# A minibinder for an adenosylcobalamin biosynthesis protein

The target was the bifunctional adenosylcobalamin biosynthesis protein from Agarivorans.

Target sequence: MMISLVLGGIRSGKSAWAEQQFKSNSELKPVYIATAKASDEEMSQRIAHHRSLRKASFETHELDYSKEVLSQVVLSYAAKKQPILLECMSTWLGWWLCTNKSVDQQLLDIQQQSATLLASLDELDSDLVIVSNEVGLGLVSDNAMGRRFADELGRLNQALAAKADKVVFVSAGLPLVLKE

Starting binder: SSPEEAEKLLQRLFQKAMAYVMEGDPDFDGDIRELIAEAEEAAEGSPFKEQYEFAIAQLREVLAQ

All structures and binding effects described here were computed, not measured.

## Contacts with target W95 and L139

Round 1 tried F48→Y + Q58→M. Binder F48, in a loop, rested on target N100, and Q58, in helix 3, on target L139. The pair was flagged as probably far looser than the baseline, the best design so far, and was dropped. No reliable pose emerged to explain why.

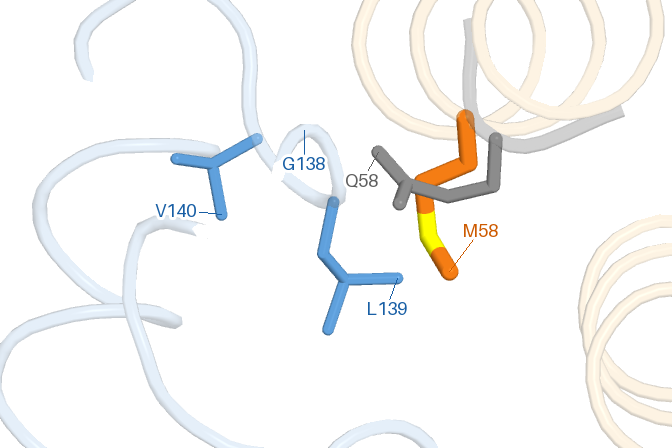
Q58→M near target G138, L139 and V140, with the old side chain gray, the new one orange and target residues blue. Throughout, dashed lines are the polar contacts of just the one model drawn; the discussion ignores those that don't recur across predictions.

Round 2 made F14→Q + M18→Y in helix 1. Binder F14 lay against target G94, W95 and C98, and M18 against target T91. The change was predicted to hurt binding badly and was discarded. The model could not place this binder with confidence. Losing a ring from a nonpolar patch, or crowding T91 with one, could have been responsible.

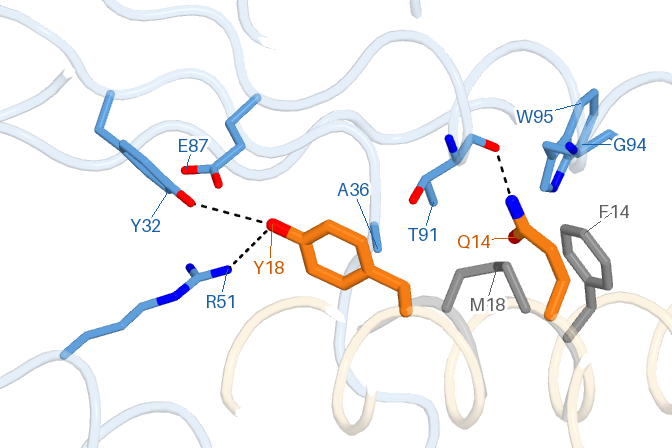
F14→Q + M18→Y near target T91, G94 and W95.

Round 3 combined F14→Y + Q15→N + Q58→R, changing the same binder ring, the glutamine touching target Y65 and W95, and the one on target L139. The prediction was a much worse binder, so the baseline stayed. Without a trustworthy pose, no single substitution could be blamed.

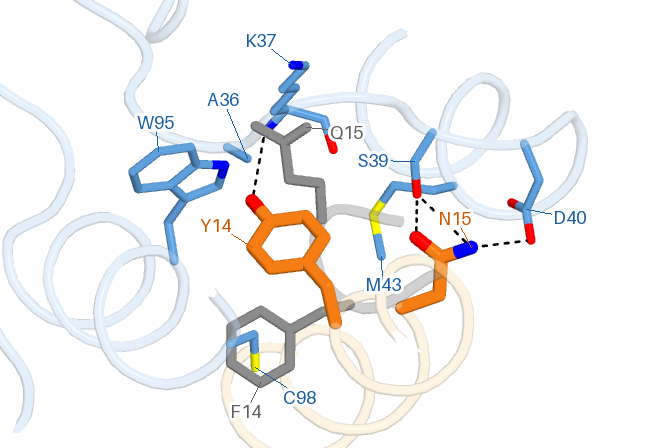
F14→Y + Q15→N near target K37, W95 and C98.

## Helix 1, from target S39 to R51

Round 4 tested R12→D + K16→N. Binder R12 had no steady contact, while K16 leaned on target M43. The variant's affinity was estimated to be higher, and it became the baseline. D12 now touched target S39, and N16 hydrogen-bonded to that serine's side chain and backbone while keeping M43, although binder Y20 lost target I47. Short polar side chains seemed to suit this loop, but the two substitutions shared the credit.

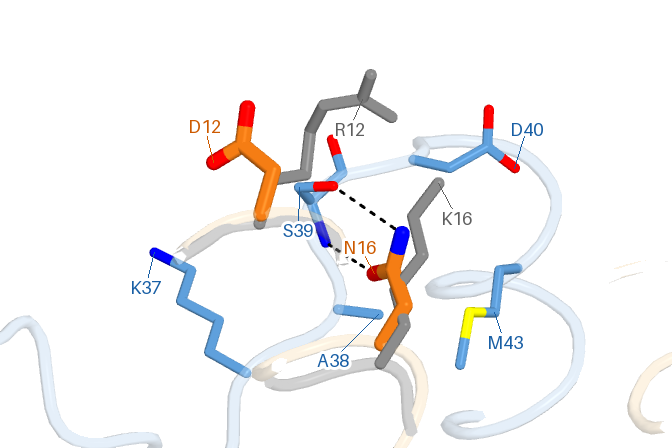
R12→D + K16→N near target S39, D40 and M43.

Round 5 introduced Q11→Y + D12→S + Q15→L. Binder Q11 and Q15 both touched target W95 and hydrogen-bonded to the target backbone, at C98 and K37 respectively; D12 met target S39. The set probably impaired binding severely and was rejected. Its pose was uncertain, but leucine has no side-chain hydrogen bonds to offer, and tyrosine may have been too bulky to replace glutamine.

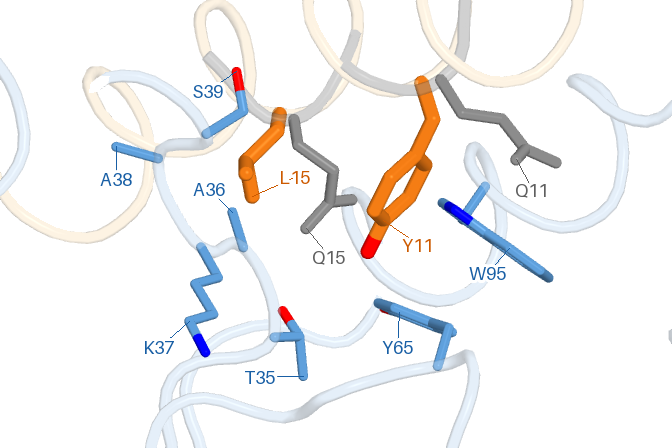
Q11→Y + Q15→L, laid onto the earlier pose, near target K37, Y65 and W95.

Round 6 paired E7→D + E23→K. Binder E7 touched target T99 and hydrogen-bonded to the N100 backbone. E23 formed a salt bridge with target R51 and a hydrogen bond with H50. The pair was expected to weaken the complex greatly and was set aside. No convincing pose resulted. Lysine would put positive charge beside R51, and the shorter aspartate might not reach N100.

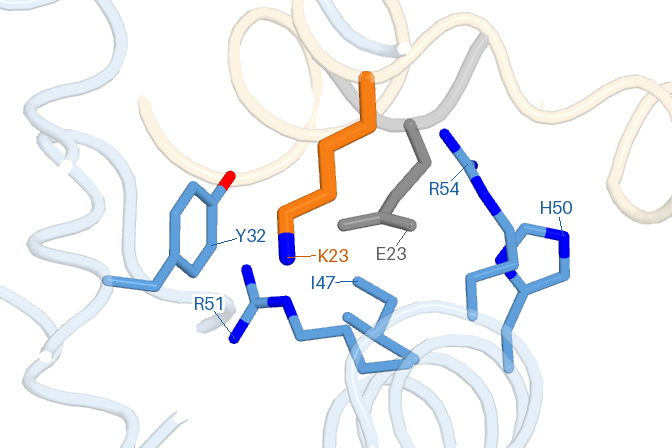
E23→K, laid onto the earlier pose, near target H50, R51 and R54.

## Around target C98

Round 7 made Q11→L + Q51→M + E61→Q. Binder Q11 and Q51 hydrogen-bonded to the target backbone at C98 and L97, while E61 touched target I10 and G138. The variant was flagged as probably much looser and was not kept. L11 still met target W95, M51 met C98 and M145, and Q61 met I10 and L139. Both glutamines' backbone bonds were gone, however, as was binder E7's to target N100, which bonded to the side chain instead. Nonpolar packing apparently could not replace those anchors.

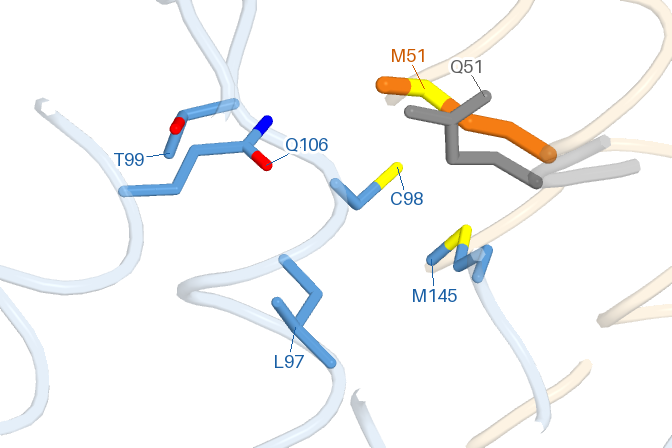
Q51→M near target L97, C98 and M145.

Round 8 tried F14→Y + Q65→N, at the binder's ring on target G94, W95 and C98 and its last residue, on target R11. The change was predicted to help binding and was carried forward. Y14 kept the packing and added hydrogen bonds to the target backbone at T91 and W95, while N65 still touched R11. The new hydroxyl was the likelier contributor, which suggested that round 3 had suffered from its other substitutions.

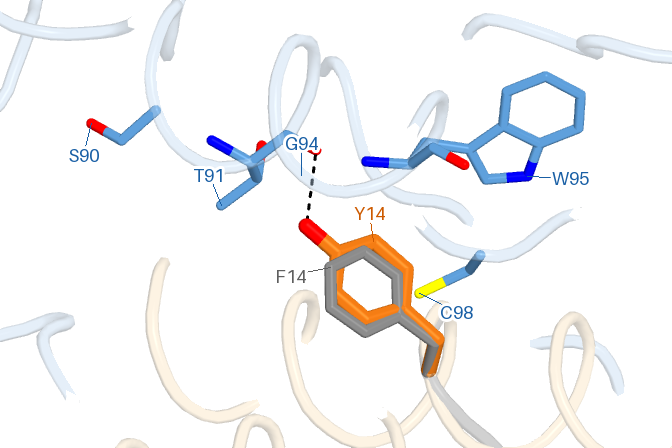
F14→Y near target T91, G94, W95 and C98.

Round 9 combined L10→M + Y14→F + Q58→K. Binder L10 touched target C98, Y14 held its new bonds, and Q58 now hydrogen-bonded to the target L139 backbone. The result was a worse predicted binder, and the baseline stood. M10 kept C98, but F14 lost the hydrogen bonds and K58 left L139 for target F149. Binder E7 and Q11 also lost their bonds to the target backbone. This fitted a role for the hydroxyl without isolating it.

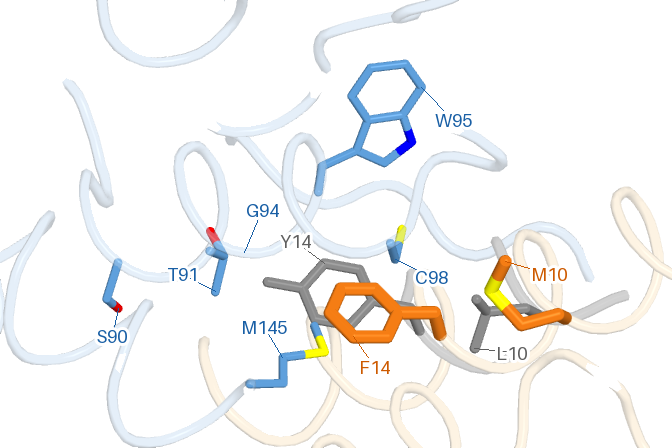
L10→M + Y14→F near target G94, W95, C98 and M145.

## The target's A36 to M43 stretch

Round 10 tested Q15→N + N16→K + Q58→K, replacing binder residues that hydrogen-bonded to the target backbone at K37, S39 and L139. Affinity was estimated to be far lower, and the variant was dropped. It had no dependable pose. K16 had been tolerated at the start, so its return alone seemed an incomplete explanation; as in round 3, position 15 had been shortened and position 58 made positive.

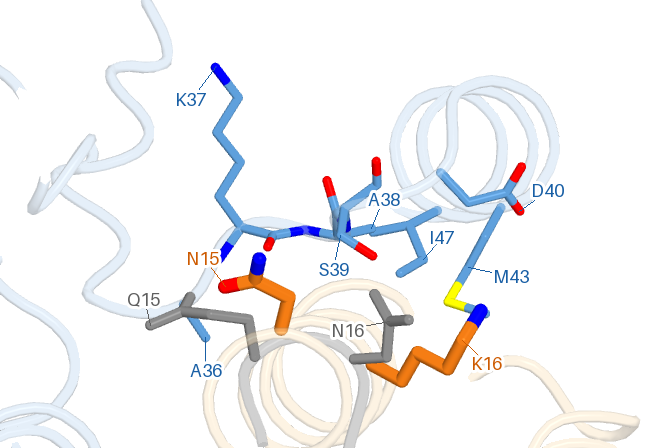
Q15→N + N16→K, laid onto the earlier pose, near target K37, S39 and M43.

Round 11 made N16→F + F48→K. Binder N16 bonded to target S39, and F48 lay on target T99 and N100. The pair probably impaired binding heavily and was discarded. The model found no secure placement, but phenylalanine could not reproduce the asparagine's bonds, and lysine removed an aromatic contact.

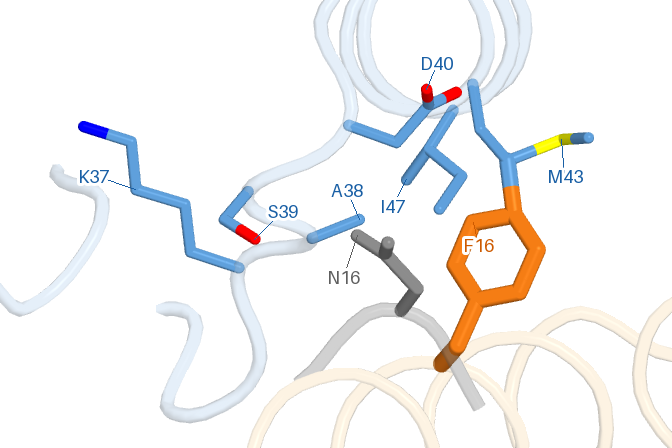
N16→F near target S39, D40 and M43.

Round 12 introduced Q15→E + A19→I + D25→S. Binder Q15 met target K37, Y65 and W95, A19 only grazed target A36, A38 and I47, and D25 hydrogen-bonded to target H50. The set was expected to strengthen the complex and became the baseline. E15 kept the K37 backbone bond and added one to W95. I19 nestled against target A36, K37, A38, M43 and I47, plausibly filling space that alanine had left empty. Together these gains seemed to outweigh the lost H50 bond and binder M22's lost contacts with target A34, A36 and T91.

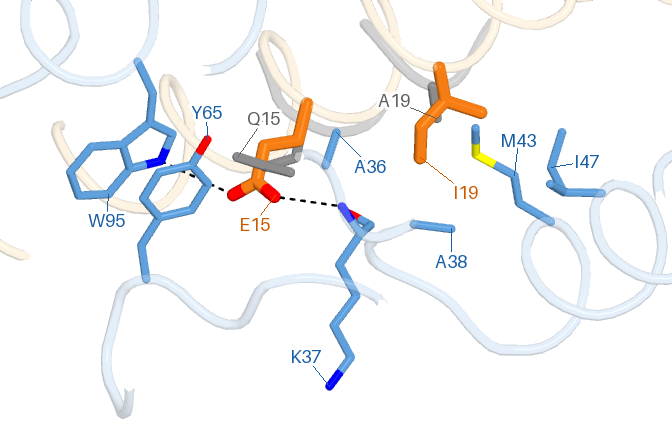
Q15→E + A19→I near target A36, K37, M43, I47 and W95.

## The periphery and target N143

Round 13 combined E4→S + D29→E + E53→K. Binder E4 brushed target N100, D29 had no lasting contact in this baseline, and E53 hydrogen-bonded to target N143. The variant was flagged as probably far looser and was rejected. No credible pose emerged, and these sparse contacts did little to explain so large a drop.

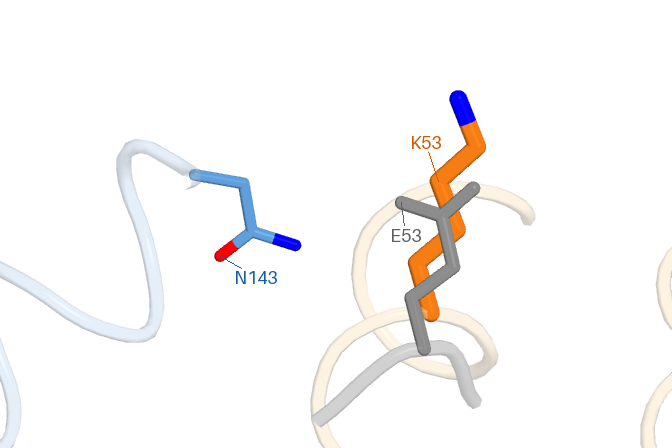
E53→K, laid onto the earlier pose, near target N143.

Round 14 tried P3→A + E53→L. Binder P3 scarcely reached target N100, while E53 held its bond to target N143. The change was predicted to be about neutral, so the baseline remained. A3 and L53 made only glancing contact, and binder F54 lost target S141. The E53 bond thus looked dispensable, hinting that round 13 had suffered from added positive charge or its other substitutions.

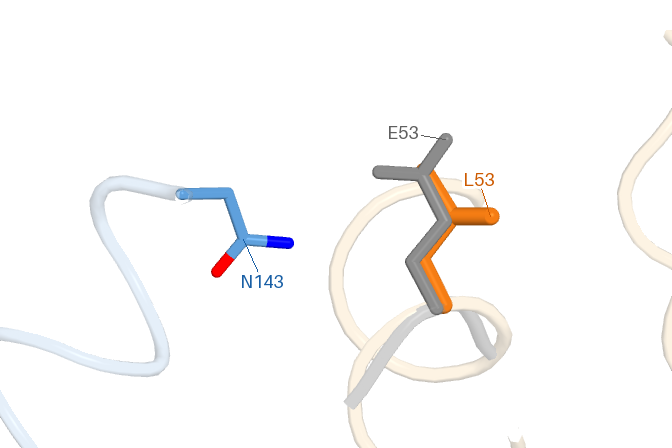
E53→L near target N143.

Round 15 made N16→G + E50→W. Binder N16 bonded to target S39, and E50 touched target N143 and formed a salt bridge with R148. The prediction was a much worse binder, which was not kept. Its pose was unresolved. Both substitutions removed polar side-chain partners, and glycine may also have loosened helix 1.

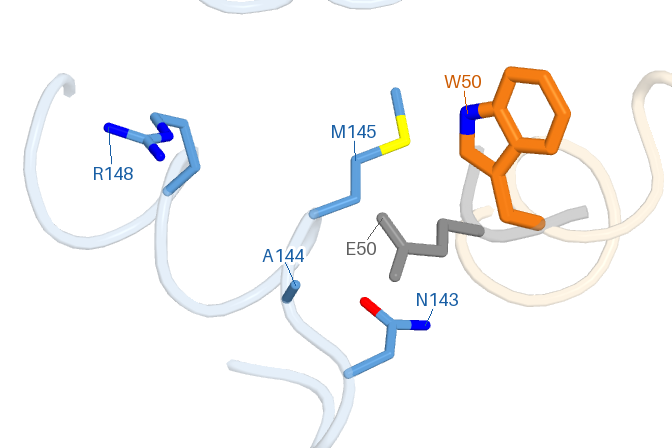
E50→W near target N143, M145 and R148.

## What the target wants from a binder

The best design came from round 12 and was predicted to bind far better than the start, with a confidently modelled interface. It carried R12→D + F14→Y + Q15→E + K16→N + A19→I + D25→S + Q65→N.

Final binder: SSPEEAEKLLQDLYENAMIYVMEGSPDFDGDIRELIAEAEEAAEGSPFKEQYEFAIAQLREVLAN

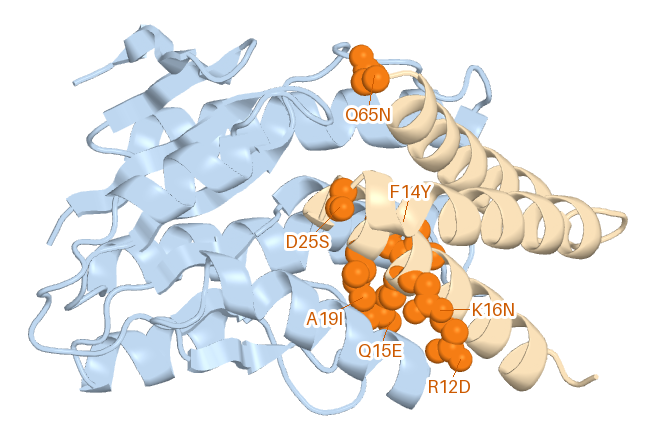
The whole final complex, with the target pale blue, the binder pale orange and side chains that differ from the start as orange spheres.

Substitutions always came in groups, so preferences at single positions remained inferences. The predictions favored a helix 1 that combined snug packing with hydrogen bonds to the target backbone: tyrosine at 14 for target T91 and W95, glutamate at 15 for K37 and W95, short polar residues at 12 and 16 for S39, and isoleucine at 19 between A36 and I47.

They also favored keeping binder E7, Q11 and Q51 as anchors along target L97 to N100, and the acids E23, D31 and E50 opposite target R51, R46 and R148. Binder F28 and F54 supplied aromatic packing but were never varied.

The predictions argued against trading those anchors for nonpolar side chains, shortening position 15, or turning interface acids into lysines. Every variant that replaced binder F48 or Q58 also fared worse.